Side-chain swaps in a minibinder against a DUF3168 domain-containing protein

The binding site on this DUF3168 domain-containing protein from Robiginitomaculaceae poses a mixed chemical problem. Its strands display aromatic and aliphatic side chains among charged ones, so a binder must cover nonpolar surface while leaving polar groups with partners or water.

Target sequence: MSDADQIQSVAKAIHTALTNDISIQSLLGNSPRLYDHVPEDPIYPYLSYGDMRSTDVGGDNRPMTSHALSLHIWSRYSGRAEIMQCLAAVIDALESETFILTDANLVSANILYTDHFRAPDGRTLHGLIRVNITTHSLEEA

Starting binder sequence: SRAEEYDRRVAAVLDEVGEGADEDELRVLRYIRALYQIFLKAAARGTARQKQNLLEDALSQIQELFDFYGLDPRFYERIKAIVEEVARS

This is the structural model for those sequences.
Amino acid sequence: MSDADQIQSVAKAIHTALTNDISIQSLLGNSPRLYDHVPEDPIYPYLSYGDMRSTDVGGDNRPMTSHALSLHIWSRYSGRAEIMQCLAAVIDALESETFILTDANLVSANILYTDHFRAPDGRTLHGLIRVNITTHSLEEA
Amino acid sequence: SRAEEYDRRVAAVLDEVGEGADEDELRVLRYIRALYQIFLKAAARGTARQKQNLLEDALSQIQELFDFYGLDPRFYERIKAIVEEVARS
Repeated sequence: MSDADQIQSVAKAIHTALTNDISIQSLLGNSPRLYDHVPEDPIYPYLSYGDMRSTDVGGDNRPMTSHALSLHIWSRYSGRAEIMQCLAAVIDALESETFILTDANLVSANILYTDHFRAPDGRTLHGLIRVNITTHSLEEA
Repeated sequence: SRAEEYDRRVAAVLDEVGEGADEDELRVLRYIRALYQIFLKAAARGTARQKQNLLEDALSQIQELFDFYGLDPRFYERIKAIVEEVARS
């Protein structure tokens, strides 16, 4: 199992977990608005994926990889309730037992940071979740 | 300790950026410091290759925040210099 295959497996697992979550469907639409590349004039609220960075963190006897990424939520509700509900729903989905990898062994999923900020346009709230997923790769024969 | 010294140097840069900042700008700066502190922790235990990968991630994330929130890029360059020094140490 290559490092590129693990990265794709983690990205797919996150996308699947968010896509199938009922709370996320209620908040971000059904099919939910989850974007790698944000469309022109998107419907709010939506989630955009940050770039994933993967780093070997295992010792010689335990090959492990740390996958770090940011998830961005964008809200134009006239208060903070919507962005806070979206953040909670995403965190719950990533901490759920239904978050399953198919092509790597999940060691841990950790939420490293969560906050929200007013974006420079003054009307959009920017929610941020920094996530670390640690995997143990299967050894190739 | 050396890690505490690097943390103080980045904090000093962010304090300058934060002069006159509103609450939302201060929250963004707090996240930038958190990204840096995550990098410091991981870099302390990493091989040269691991440090380089962590350097690239930390700088990419911090630069995106500076660009999006319109923060003065001269402060980003000061932070970048510190992060690169950590990666070499």

The 89-residue binder meets the site with its second and third helices. Every structure and binding outcome here is computed, with none measured. Each variant is built from and compared with the baseline, the best design so far.

The first variant swaps D to A at position 24 in helix 2, where the aspartate forms salt bridges with target R80 and R118 and a hydrogen bond to the R118 backbone. Predicted binding strength seems far lower than for the baseline. No reliable complex emerges, probably because alanine can supply none of these polar interactions.

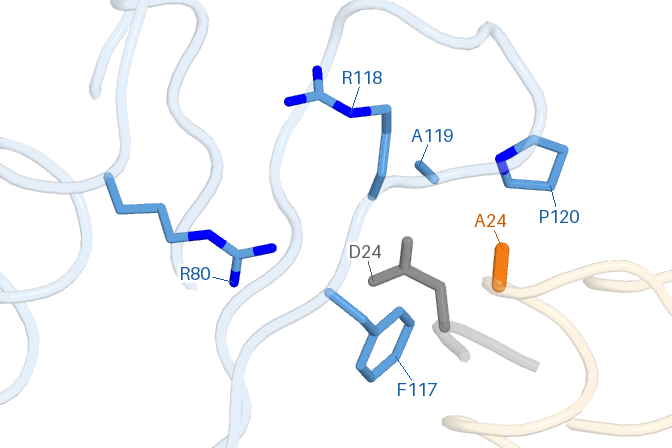
D to A at position 24, with the old side chain gray, the new one orange, and target residues including R80 and R118 blue. The close-ups each come from a single predicted structure, whose polar contacts are dashed; some don't hold up in repeat predictions, and the text doesn't count them.

Helix 3 takes N to T at position 53, where asparagine only grazes target R53, S54 and T55. Predicted binding goes up, and the swap is kept. Threonine rests against target T55, and its compact, branched shape may suit that spot.

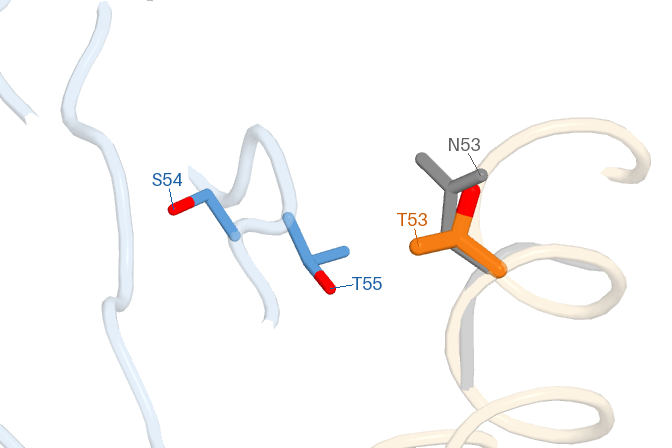
N to T at position 53, beside target S54 and T55.

The next variant combines D to A at position 24 with R to E at position 27. Binder D24 pairs with target R80 and R118, while binder R27 pairs with target D115, hydrogen-bonds to the H116 backbone and touches F117. The computed outlook is strongly negative, with no dependable binding mode. Glutamate may repel target D115, but the alanine swap alone already causes a large drop.

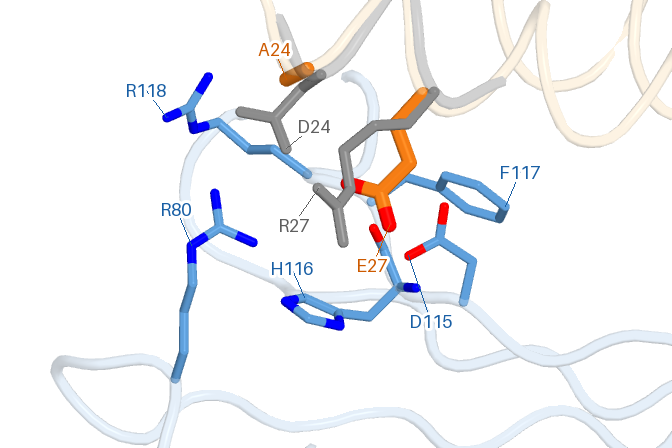
D to A at position 24 and R to E at position 27, overlaid on the baseline pose near target R80, D115 and R118.

In helix 3, F to Y at position 68 adds a hydroxyl to a ring lying against target W74, A119 and P120. Modelled binding seems far weaker than the baseline's. Tyrosine keeps those neighbors, but binder Y31 loses target F117 and binder Q61 loses target R130. Accommodating a hydroxyl in this nonpolar patch may shift the wider interface.

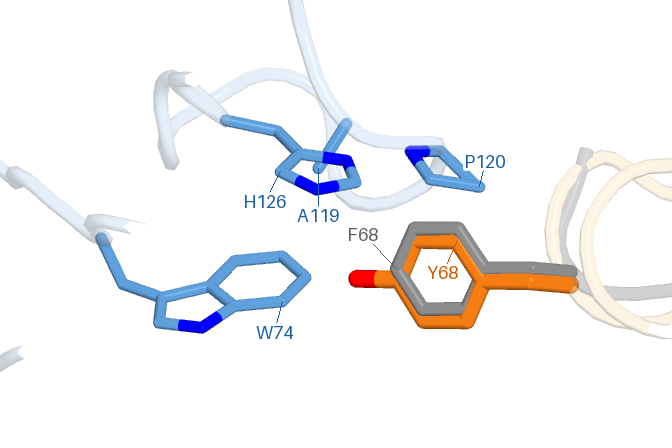
F to Y at position 68, with target W74, A119 and P120.

Swapping Y to F at position 31 alters a helix 2 residue that hydrogen-bonds to target S70 and contacts Y113, F117 and L128. Predicted binding rises, making this the baseline. The hydrogen bond disappears, but the ring adds target T114, D115 and R130, and binder L65 reaches target L128. Without its hydroxyl, the ring probably settles more snugly onto the strands.

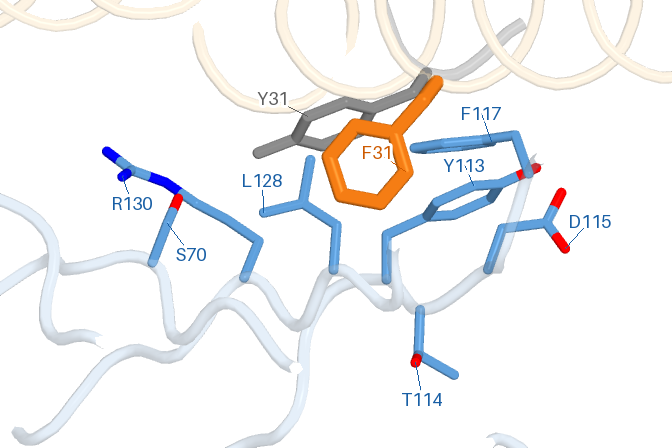
Y to F at position 31, among target S70, Y113, F117, L128 and R130.

The swap T to N at position 53 replaces a threonine that now only brushes target S54 and T55. The predicted outlook is sharply negative. Asparagine contacts target T55, while binder Q50 loses that residue and binder Y69 loses target A119. These modest shifts do not explain so large a drop.

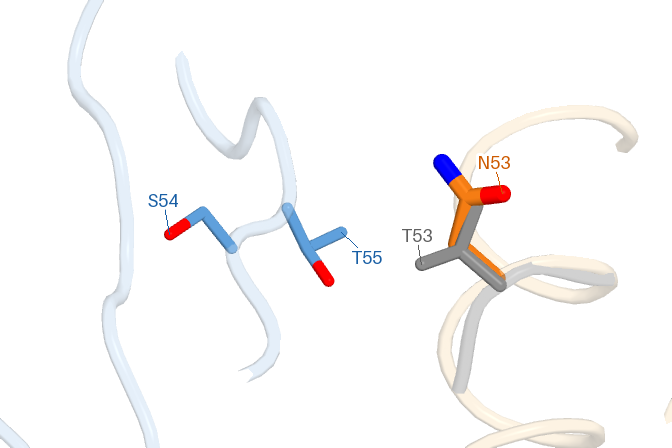
T to N at position 53, near target S54 and T55.

Next door, L to F at position 54 enlarges a side chain that scarcely reaches target T55. Computed binding strength seems about level with the baseline, which stays in place. The ring covers target T55 and V57, but the added contact apparently brings little by itself.

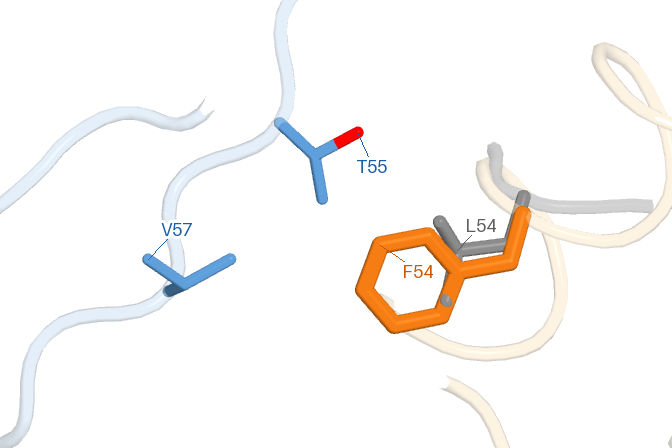
L to F at position 54, with target T55 and V57.

Another variant pairs A to R at position 11, a helix 1 site without steady target contact, with F to Y at position 31, whose ring spans target Y113, F117, L128 and their neighbors. Predicted binding goes down. Arginine finds no lasting target partner, while tyrosine regains target S70 and loses T114, D115 and R130. The earlier comparison at position 31 points to the hydroxyl, though arginine may contribute.

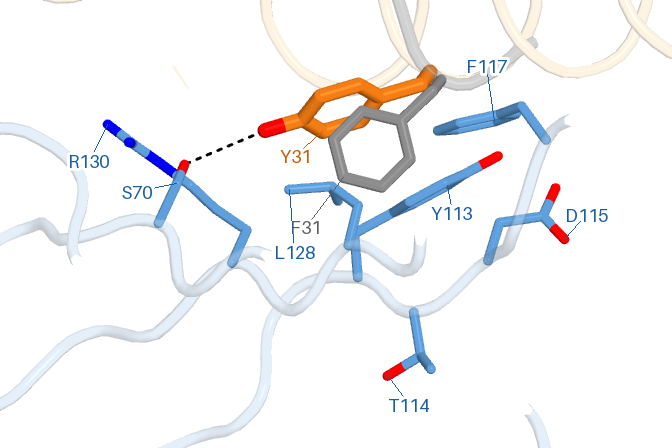
F to Y at position 31, with target S70, Y113, F117 and L128.

With F to L at position 31, the same broadly contacting ring gives way to a smaller aliphatic group. The modelled outlook is strongly negative, and the binder has no trustworthy placement. Hydrophobicity alone seems insufficient where a flat ring can bridge several target side chains.

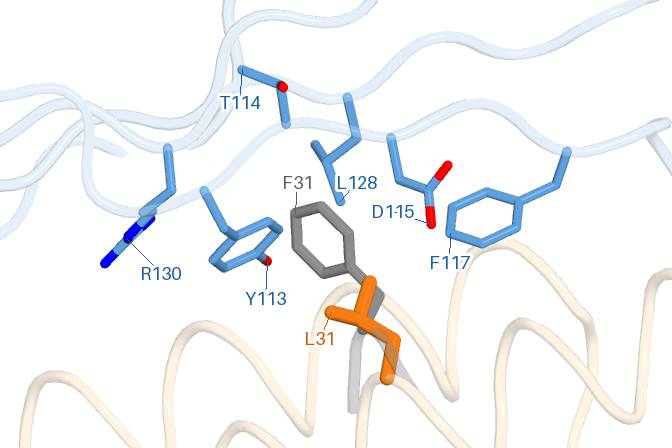
F to L at position 31, facing target Y113, F117, L128 and R130.

One helical turn along, A to Y at position 34 replaces a methyl group resting on target Y113. Predicted binding strength seems far below the baseline's. Tyrosine touches only that same residue, while among other shifts binder D24 loses target F117 and binder F31 loses target T114. The bulk may disturb how helix 2 sits.

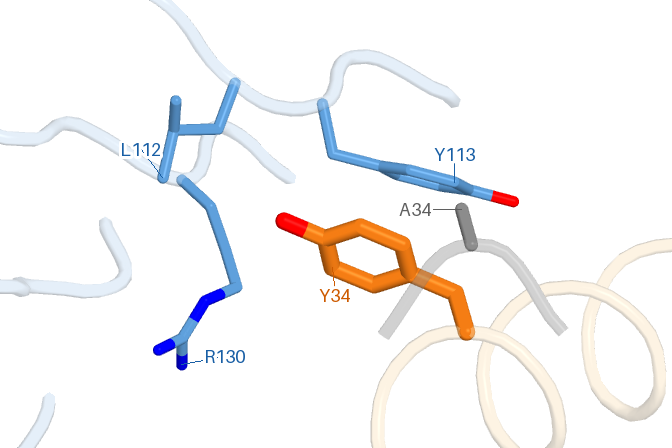
A to Y at position 34, near target L112, Y113 and R130.

Also in helix 2, V to F at position 28 changes a residue packed against target F117. Computed binding falls steeply, and no convincing complex forms. The space that holds valine is probably too tight for a ring.

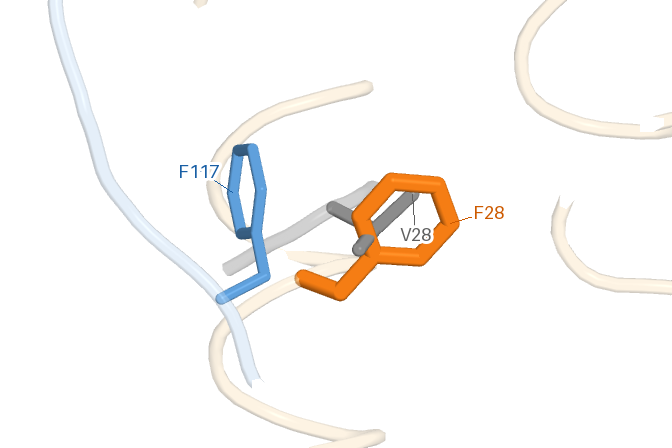
V to F at position 28, beside target F117.

In helix 3, Q to Y at position 61 replaces an amide that hydrogen-bonds to target S70 and R130. The predicted outlook is heavily negative, and the docking becomes uncertain. A large, rigid tyrosine likely cannot reproduce those bonds in the available space.

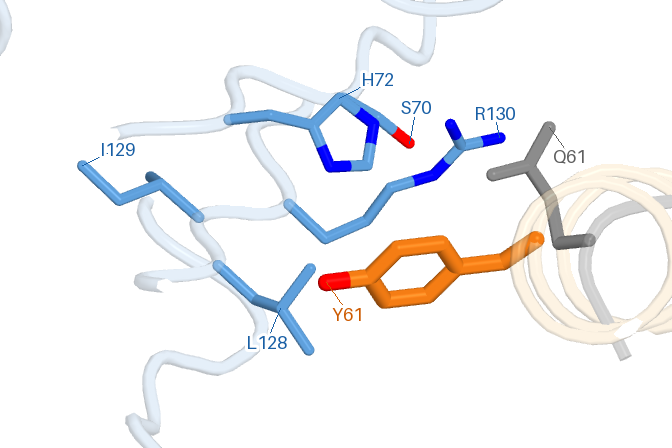
Q to Y at position 61, with target S70, H72, L128 and R130.

The swap D to W at position 24 replaces the aspartate that now touches target F117 and holds R118 by both side chain and backbone. Modelled binding seems much weaker than the baseline's, with no reliable pose. Since small alanine also fares badly, the missing carboxylate is the simplest explanation.

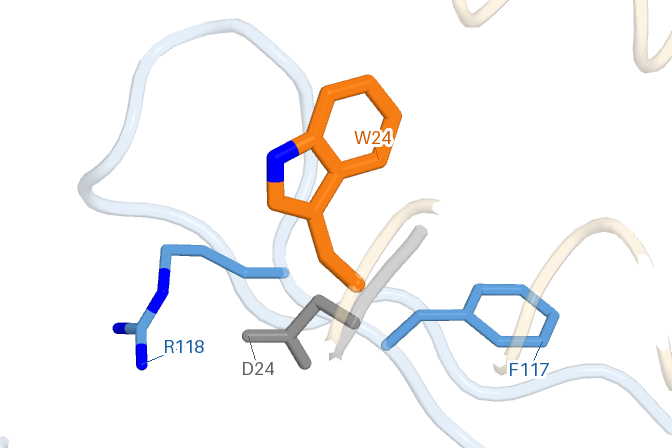
D to W at position 24, overlaid on the baseline pose beside target F117 and R118.

Two swaps come together in Y to F at position 36 and L to F at position 54. The helix 2 tyrosine has no steady target contact, and the leucine skims target T55. Predicted binding goes up, and both enter the baseline. Binder F54 lies against target T55 and V57, binder R27 regains target F117, and binder F36 stays off the interface. Because the position 54 swap is neutral alone, the gain seems to need F36, alone or in combination, perhaps through packing within the binder.

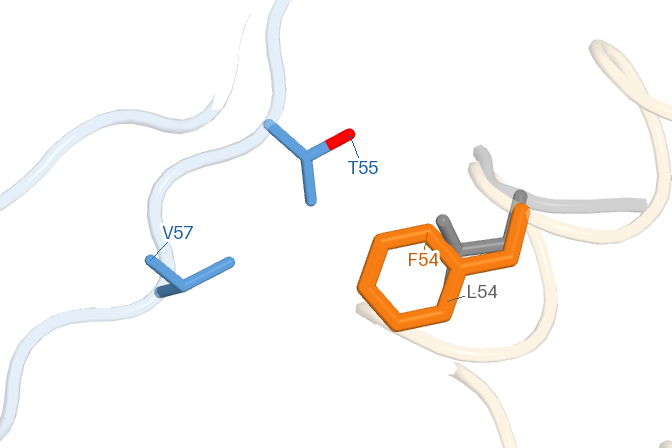
L to F at position 54, alongside target T55 and V57.

The swaps R to M at position 30 and S to E at position 60 alter residues that lightly touch target Y113 and R53, respectively. The computed outlook is about neutral, and neither is kept. Methionine remains marginal, while glutamate forms a salt bridge with target R53 but sits near D51, so attraction and repulsion may cancel.

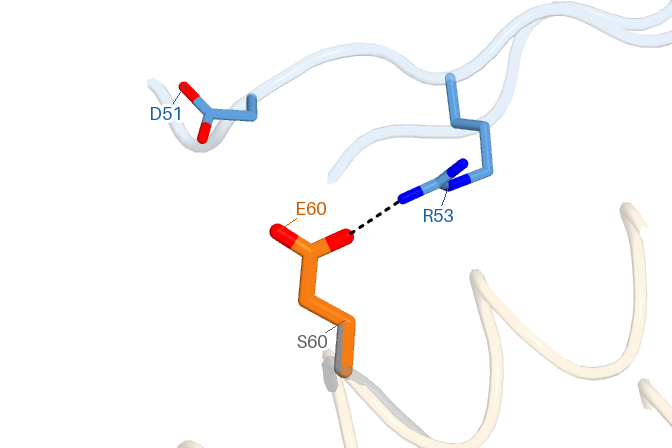
S to E at position 60, near target D51 and R53.

In helix 3, E to N at position 56 removes a charge from a residue in slight contact with target R53. Predicted binding strength seems level with the baseline, so glutamate stays. Asparagine makes equally faint contact, suggesting that this position contributes little.

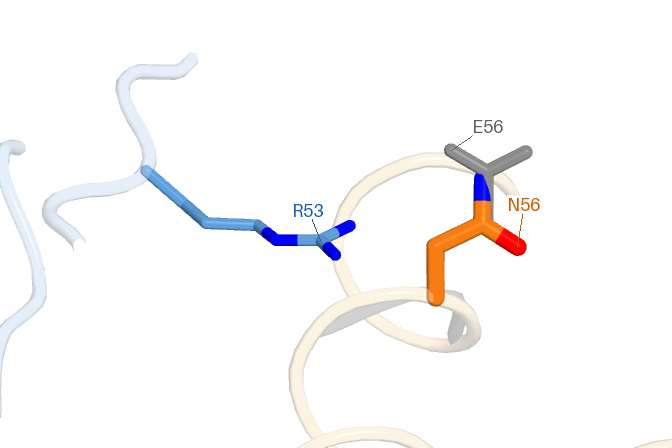
E to N at position 56, beside target R53.

A further variant joins A to L at position 11, off the interface, with T to N at position 53, where threonine rests on target T55. Predicted binding stays about the same, and the baseline is retained. Leucine makes no steady target contact, while asparagine hydrogen-bonds to target R53, T55 and the S54 backbone. Those bonds may offset the loss of threonine, so asparagine's cost appears to depend on the surrounding sequence.

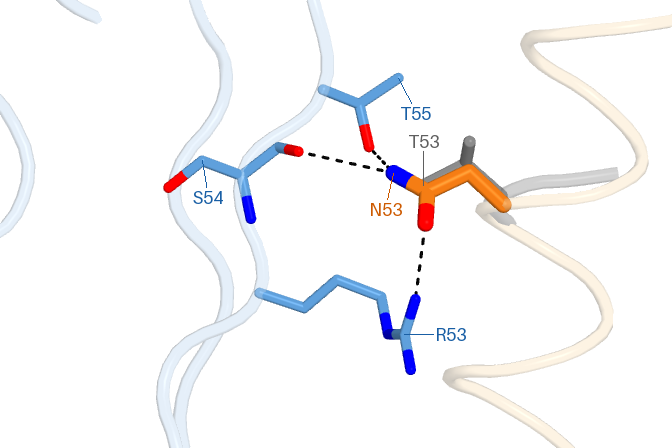
T to N at position 53, with target R53, S54 and T55.

The best design carries Y to F at positions 31 and 36, N to T at position 53, and L to F at position 54. It is predicted to bind far better than the start.

Final binder sequence: SRAEEYDRRVAAVLDEVGEGADEDELRVLRFIRALFQIFLKAAARGTARQKQTFLEDALSQIQELFDFYGLDPRFYERIKAIVEEVARS

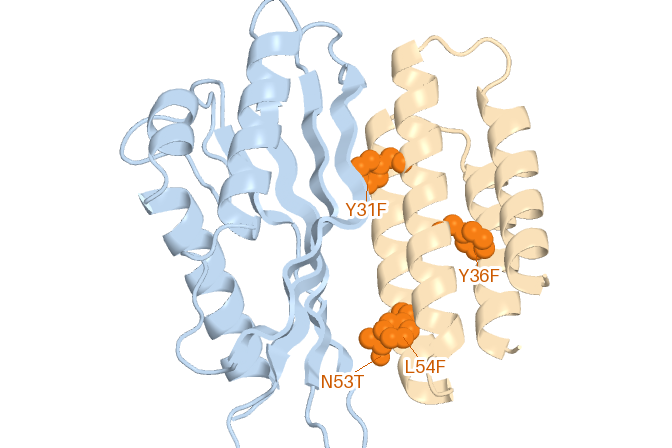
The final complex, with the target pale blue, the binder pale orange, and side chains that differ from the start as orange spheres.

The predictions favor a binder whose helix 2 places aspartate at position 24 against target R118 and phenylalanine at 31 across target Y113, F117 and L128. Between them, binder R27 pairs with target D115, though its contribution is not isolated. Helix 3 is best served by glutamine at 61 for target S70 and R130, and phenylalanine at 68 for target W74, A119 and P120. Threonine is the more consistent choice at binder position 53, and phenylalanines at 36 and 54 are favored together.

On the binder, the predictions argue against removing the acid at 24, adding ring hydroxyls at 31 or 68, using leucine at 31, and putting bulky aromatics at 28, 34 or 61. Extra polar contacts around target R53 bring no clear predicted gain in these variants.